Client: The target is a bacterial antitoxin, or possibly one domain of it, with this sequence: MRINWQNYISIDPEIHHGEPCISGTRIPVSMIVGSVADGMSFDEIIDSYPQLKKESVQAALAYAADVVRHDVFLPLAG

The starting binder is a nanobody: DVQLQASGGGSVQAGGSLRLSCVASQNIDSLFILGWYRQVPGSQRERVALILRRSIKYAGSVEGRFTISRDNAKNSIYLQMNNLKPEDSAVYYCRASNYGFYWGQGTQVTVSS

In silico complex, binder last:
Amino acid sequence: MRINWQNYISIDPEIHHGEPCISGTRIPVSMIVGSVADGMSFDEIIDSYPQLKKESVQAALAYAADVVRHDVFLPLAG
Amino acid sequence: DVQLQASGGGSVQAGGSLRLSCVASQNIDSLFILGWYRQVPGSQRERVALILRRSIKYAGSVEGRFTISRDNAKNSIYLQMNNLKPEDSAVYYCRASNYGFYWGQGTQVTVSS
């Protein structure tokens, strides 16, 4: 079963103008997904962003998958 | 918003050396991932070298020949390329990330046999 990204991702208008981020951090989902797209492993991302866990990276990918399927269609500020 | 300016490319014969430089518009102390990628026309951009928080990673094809480094005082990232091969010919791009990710403009490296 895919990780429940709702438990790991939050939107705060004061953080990166409401960009979805890993909860409790300023680390955007877009940075994580882009890093994976550029060929970085989960361990490499966590090496550089110690606030993140494997579940954080999984959650970012699950969120992106749902957005692409139009399962999470939220207007974003900006 | 971080701007990156790559330089140091050029033409060199096989077996030669080049040193690429990438200057950042702000202190690289605040950047969490620093790296170099390269691209041959018609191919996807491939990873060459990364500086992570606690480790440095190289593509297998360049390990032992290339060295990535940083100079925080000069806001610069370097790629020392030794024993160059024709297969190393590409446009080289520097990359950095903090809460976003940023790409430099490419610098051409051409290695003739």

Where does it sit?

Consultant: The site includes the target's helical residues M31, G34, S35, D38, E44, D47 and S48, along with loop residues H16, R26 to P28, G39, M40, Y49 and P50. Numbering runs sequentially along each chain, without an antibody scheme. All structures and outcomes here are computed, not measured. Each step is compared with the best design so far, called the parent.

Client: What does L52->F/F101->Y do?

Consultant: The binder's L52, in CDR2, lies against target E44 and D47, while F101, in CDR3, covers target M31 and G34. Predicted binding is greatly reduced, and the nanobody can no longer be placed reliably. Either larger side chain might crowd the target, but their effects cannot be separated.

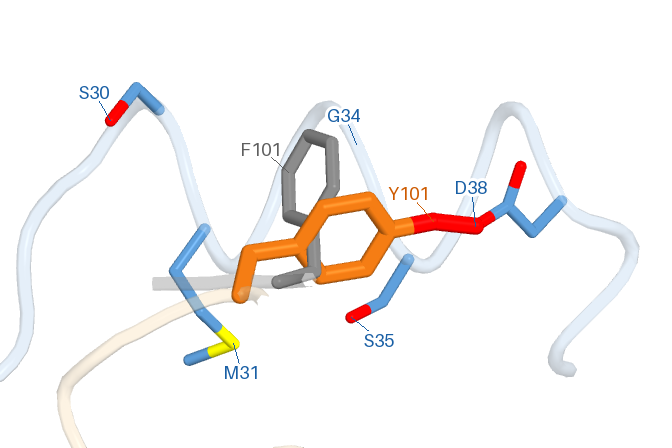
F101->Y near target M31, G34 and D38, with the old side chain gray, the new one orange and target residues blue. The close-ups each come from a single predicted structure, whose polar contacts are dashed; the description keeps to bonds found in a majority of the models.

Client: What about R53->I in CDR2?

Consultant: R53 makes backbone hydrogen bonds to target D47 and S48 and rests against D47 and P50. The substitution is expected to reduce affinity sharply. No dependable pose emerges, though a short, branched side chain may be unable to follow the surface as arginine does.

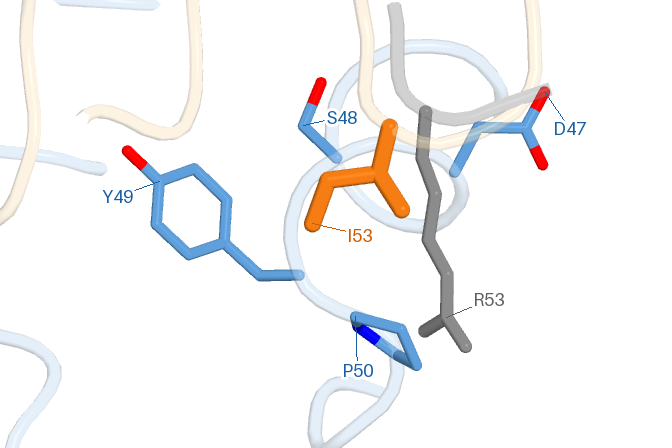
R53->I beside target D47, S48, Y49 and P50.

Client: And F32->L in CDR1?

Consultant: F32 touches target Y49, and its backbone bonds to target S48. Predicted binding is essentially unchanged, so the parent stays. Leucine keeps both contacts, although binder R53 loses its backbone bond to target D47. An aromatic ring seems unnecessary here.

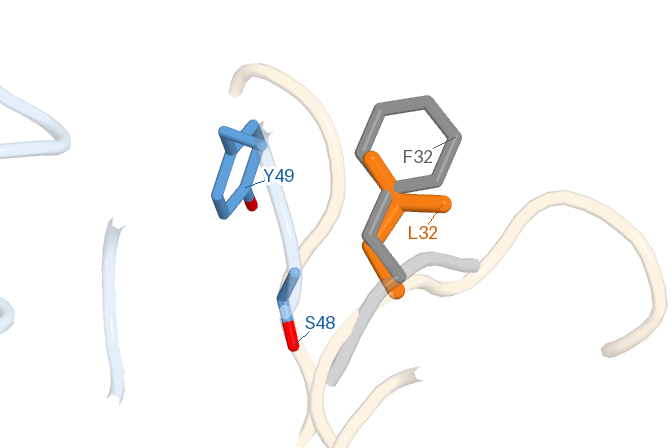
F32->L beside target S48 and Y49.

Client: How does R95->Q fare?

Consultant: R95, in CDR3, leans on target D38 and forms a salt bridge with it. Predicted binding is about the same. Glutamine has no steady contact, binder Y37 lets go of target D38, and binder S97 loses its bond to target Y49. The salt bridge appears dispensable, but the contacts do not explain why these losses cost so little.

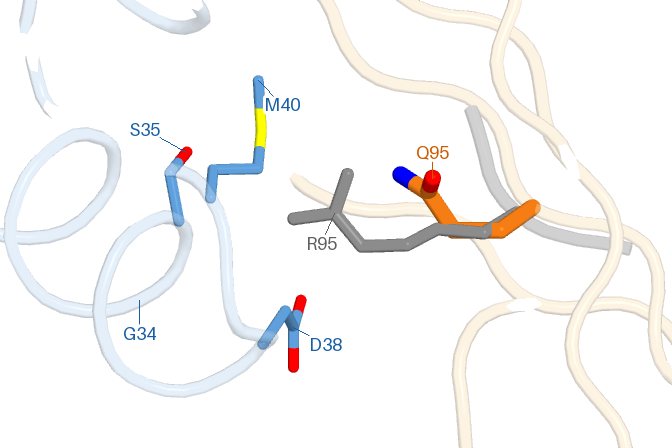
R95->Q near target G34, S35, D38 and M40.

Client: What happens with S55->Y?

Consultant: This CDR2 serine hydrogen-bonds to target D47. With tyrosine, predicted binding is much reduced, and the placement of the binder becomes uncertain. Both residues carry a hydroxyl, but tyrosine holds it much farther out, on a ring that may not fit.

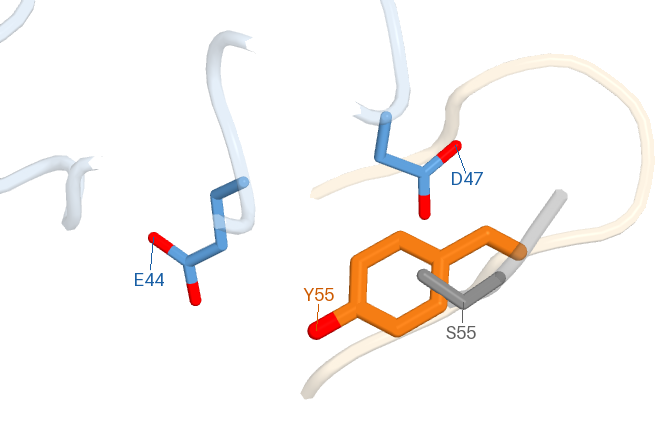
S55->Y laid onto the parent's pose, with target E44 and D47.

Client: Back at position 95, what of R95->W?

Consultant: The parent still has arginine paired with target D38. Tryptophan is expected to reduce affinity greatly and gives no trustworthy pose. Since glutamine also removes the charge and is tolerated, the rigid bulk of the ring is the likelier problem.

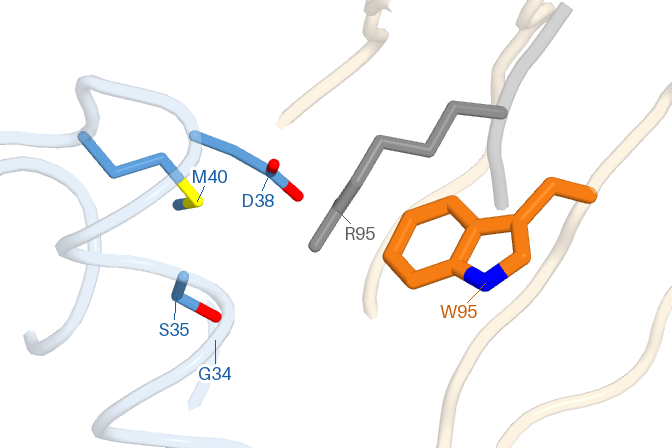
R95->W near target G34, S35, D38 and M40.

Client: And Y99->F?

Consultant: Y99, in CDR3, lies against the target's loop residues H16, R26, I27 and P28. Predicted binding is practically unchanged, and the starting design remains the parent. Phenylalanine touches the same residues, suggesting that the ring does the work and the hydroxyl adds little.

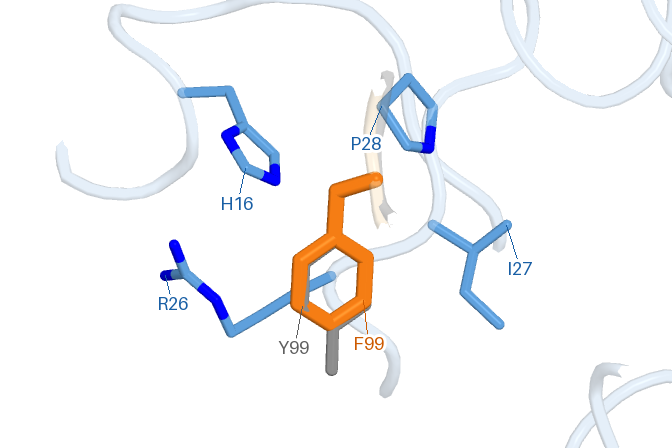
Y99->F with target H16, R26, I27 and P28.

Client: What does I33->Q do?

Consultant: I33, in CDR1, sits against target M40, S48 and Y49. Predicted binding is improved, and this becomes the parent. Glutamine stays against M40 and S48 while hydrogen-bonding to target S35 and S48, so its amide probably suits a partly polar spot where isoleucine offers only packing.

Elsewhere, binder R53 gains a backbone-to-backbone bond with target D47 and contact with Y49. Binder F32 loses its bond to target S48, and binder Y37 loses its hold on target D38.

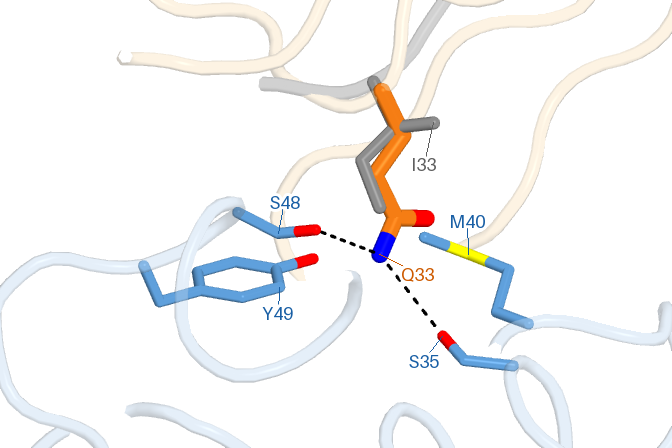
I33->Q among target S35, M40, S48 and Y49.

Client: On that parent, how does R53->V/N98->D turn out?

Consultant: R53 now runs along target D47, S48, Y49 and P50, and the backbone of N98, in CDR3, bonds to Y49. The pair is expected to reduce affinity strongly. Aspartate keeps that bond. Valine retains a backbone bond to D47 and touches D47 and S48, but no longer reaches Y49 or P50. That points toward position 53, although this step alone cannot assign the cause.

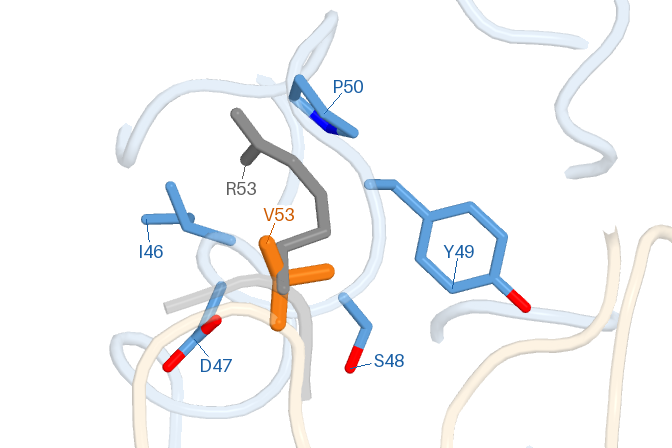
R53->V beside the target stretch from I46 to P50.

Client: What about Y99->R?

Consultant: This replaces the ring lying on target H16 and R26 to P28. Predicted binding is greatly reduced. Arginine keeps H16 and forms a salt bridge with target E19, but leaves the rest of the patch, and backbone bonds from binder R53 and N98 are lost too. A new charge pair apparently cannot replace broad ring packing.

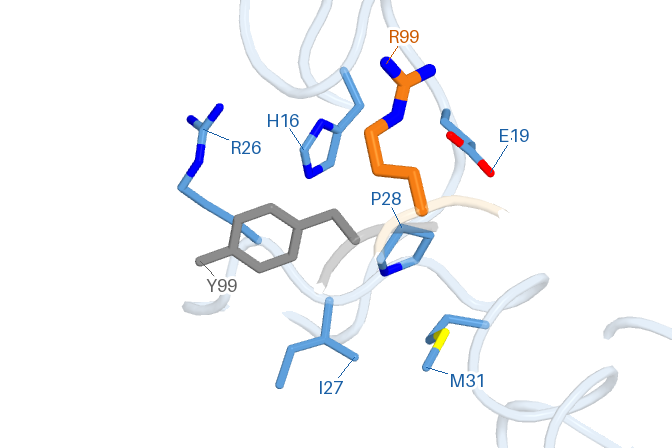
Y99->R with target H16, E19, R26, I27, P28 and M31.

Client: And R53->V by itself?

Consultant: Again the parent's arginine spans target D47 to P50. Valine alone is expected to reduce affinity by a wide margin. It holds on to D47 and S48 while losing Y49 and P50, so a large drop needs no help from N98->D. Together with the isoleucine result, this suggests that the position needs reach, or tolerates branching near the backbone poorly.

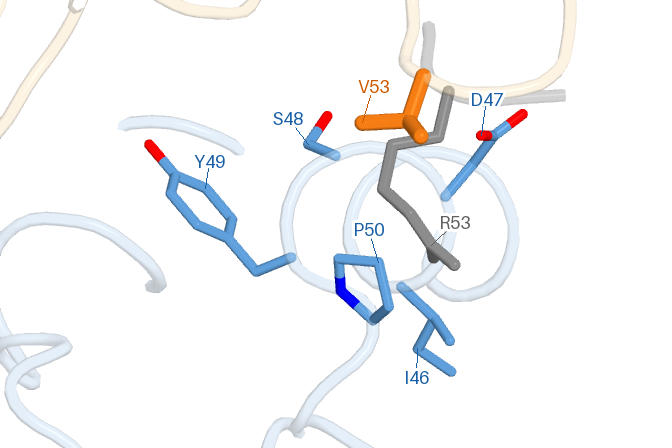
R53->V alone, with target I46, D47, S48, Y49 and P50.

Client: How does F32->G fare?

Consultant: In this parent, F32 simply rests on target Y49. Predicted binding is severely reduced, with no reliable arrangement of the complex. Leucine is tolerated here, so the trouble may be having no side chain at all, which removes packing and could loosen CDR1.

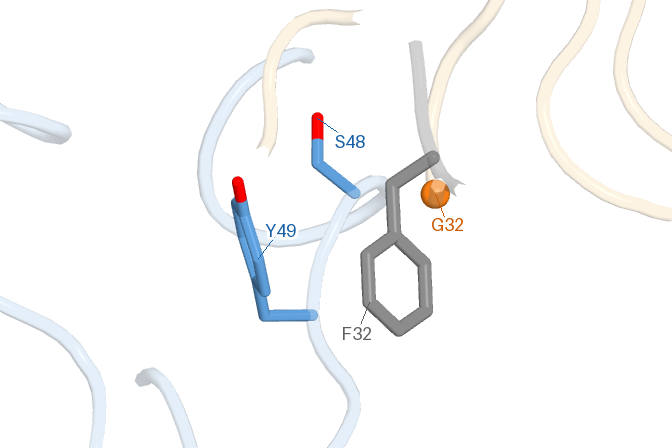
F32->G laid onto the parent's pose, beside target S48 and Y49.

Client: What does G100->E do in CDR3?

Consultant: G100 only grazes target M31. Predicted binding is reduced. Glutamate finds no steady partner. Binder Y37 and R95 gain contact with target D38, but binder R53 loses its backbone-to-backbone bond with target D47 and its packing on S48 and Y49. The cost may therefore come from a shift in how the nanobody sits.

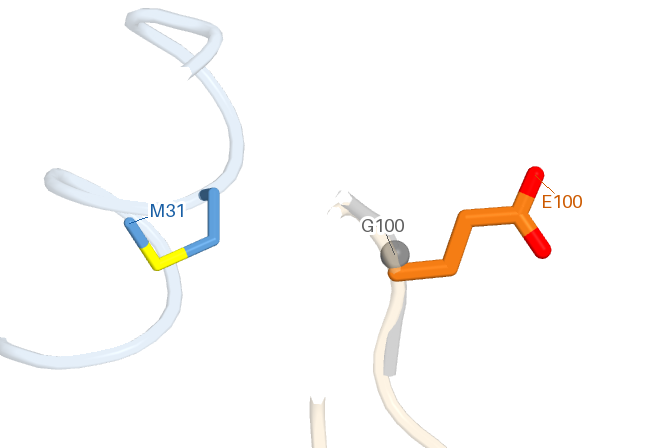
G100->E near target M31.

Client: And S97->K?

Consultant: S97, in CDR3, hydrogen-bonds to target Y49. Lysine is expected to reduce affinity greatly. It reaches target M31 and bonds to target S35, while binder Q33 loses its own bond to S35 and binder R53 loses part of its grip. The long side chain seems to compete with Q33 for a partner.

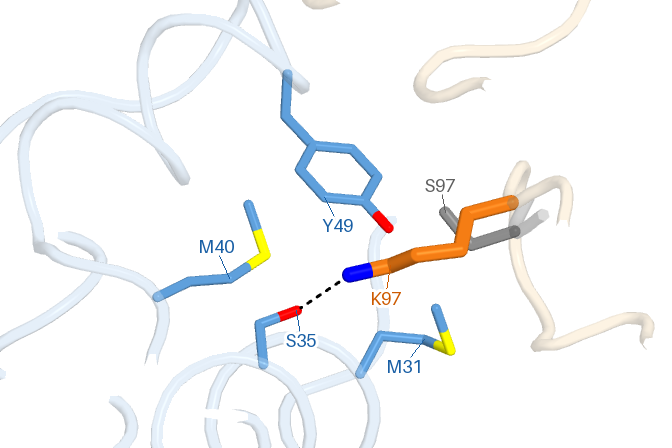
S97->K among target M31, S35, M40 and Y49.

Client: What comes of F32->N/S97->A?

Consultant: Both old residues meet target Y49, F32 through packing and S97 through a hydrogen bond. Together the substitutions are expected to enhance affinity, and both join Q33 in the parent. N32 stays against Y49 and bonds to the backbone of target S48, while A97 just brushes Y49.

The binder's framework residues Y37 and R47 gain bonds to the target backbone at D38 and G39, and binder L50 meets target M40. In exchange, binder Q33 releases target S48, and binder R53 loses its backbone-to-backbone bond with target D47. A compact amide and a small methyl group may let the whole face settle differently, but neither can be credited alone.

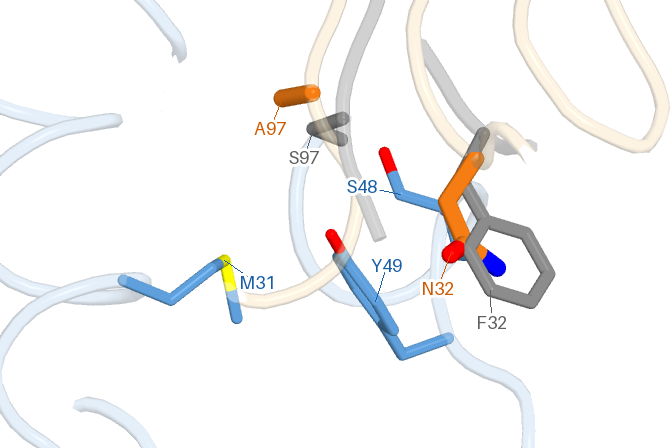
F32->N/S97->A with target M31, S48 and Y49.

Client: What does G100->E do on this parent?

Consultant: Here G100 has no steady contact with the target. Predicted binding is improved, and E100 is carried forward. The glutamate only skims target M31, while binder R53 gains packing on target D47. Its own contacts do not explain the gain. The same substitution is unfavorable on the earlier parent, where R53 loses contacts, so its effect is probably indirect and dependent on the surrounding residues.

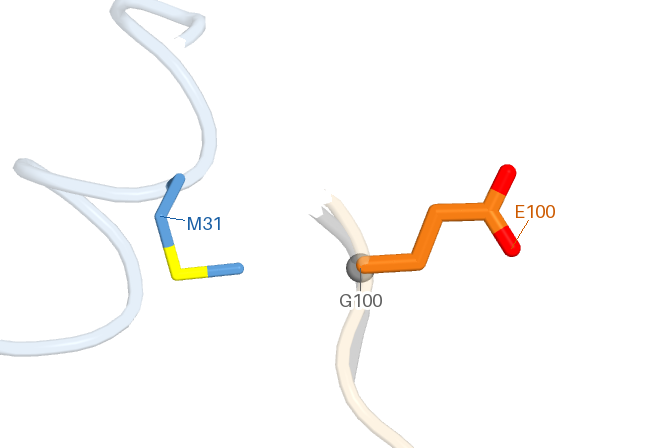
G100->E on the updated parent, near target M31.

Client: How about R54->N in CDR2?

Consultant: R54 forms a salt bridge with target D47 in the starting design, but in this parent only its backbone bonds there. Predicted binding is effectively unchanged, so arginine stays. Asparagine keeps the backbone bond and adds a side-chain bond to D47, which may merely replace a bond to water.

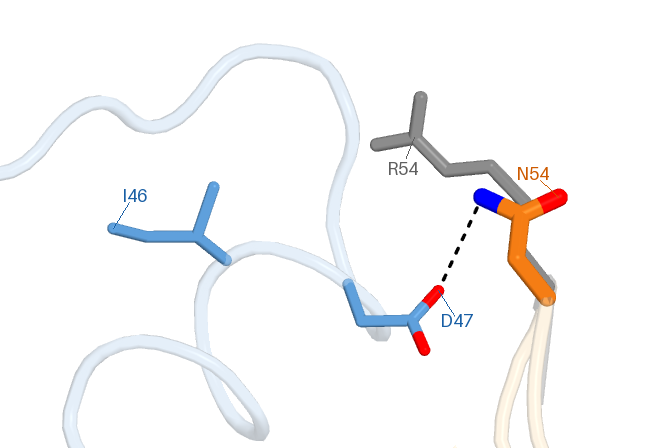
R54->N beside target I46 and D47.

Client: And E100->Y?

Consultant: E100 makes only glancing contact with target M31. Tyrosine leaves predicted binding about the same and is not adopted. It packs against and hydrogen-bonds to target H16 and E19, and binder Q33 gains contact with target Y49. The cost of burying polar groups may offset these additions.

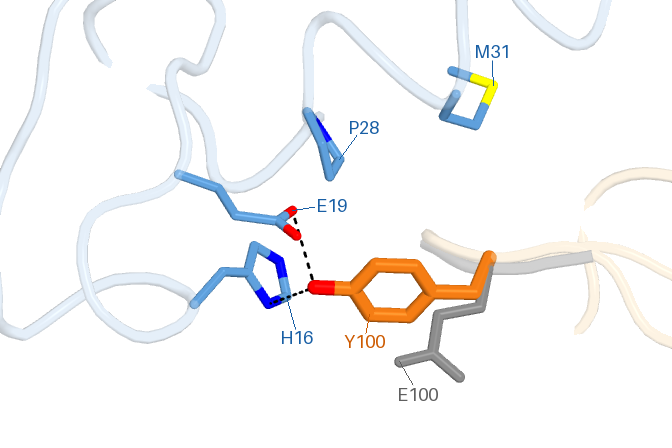
E100->Y with target H16, E19, P28 and M31.

Client: Which design comes out best overall?

Consultant: The one carrying F32->N/I33->Q/S97->A/G100->E. Its predicted binding is greatly improved over the start, although confidence in the modelled interface is only moderate. Its sequence is: DVQLQASGGGSVQAGGSLRLSCVASQNIDSLNQLGWYRQVPGSQRERVALILRRSIKYAGSVEGRFTISRDNAKNSIYLQMNNLKPEDSAVYYCRAANYEFYWGQGTQVTVSS

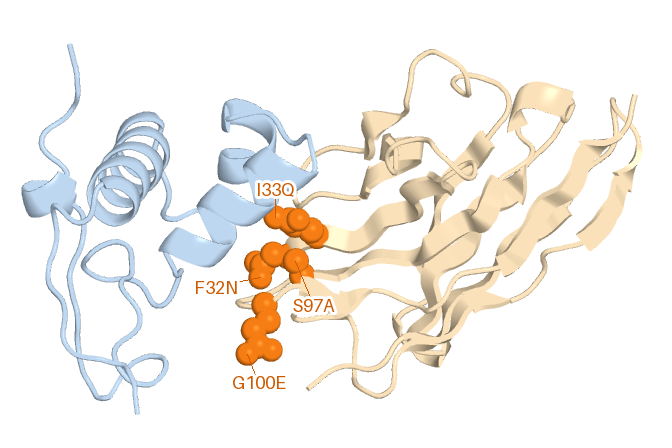
The whole final complex, with the target pale blue, the binder pale orange and side chains that differ from the start as orange spheres.

Client: So what does this target want from a binder?

Consultant: The predictions favor a long side chain at binder position 53, with arginine lying along target D47 to P50, and an aromatic ring at binder position 99 against target H16 and R26 to P28. In CDR1 they favor glutamine at 33, reaching target S35 while resting on M40, and asparagine at 32 when paired with alanine at 97. Glutamate at binder position 100 helps only on the parent with that pair, where tyrosine does about as well. Binder positions 54 and 95 can give up their charge for an amide. L52 and F101 are best retained, though they are only tested together.

The predictions disfavor short branched residues at binder position 53, large rings at 55 or 95, glycine at 32, lysine at 97 and arginine at 99. An added hydrogen bond or salt bridge is not enough by itself, especially when it displaces contacts the binder already makes.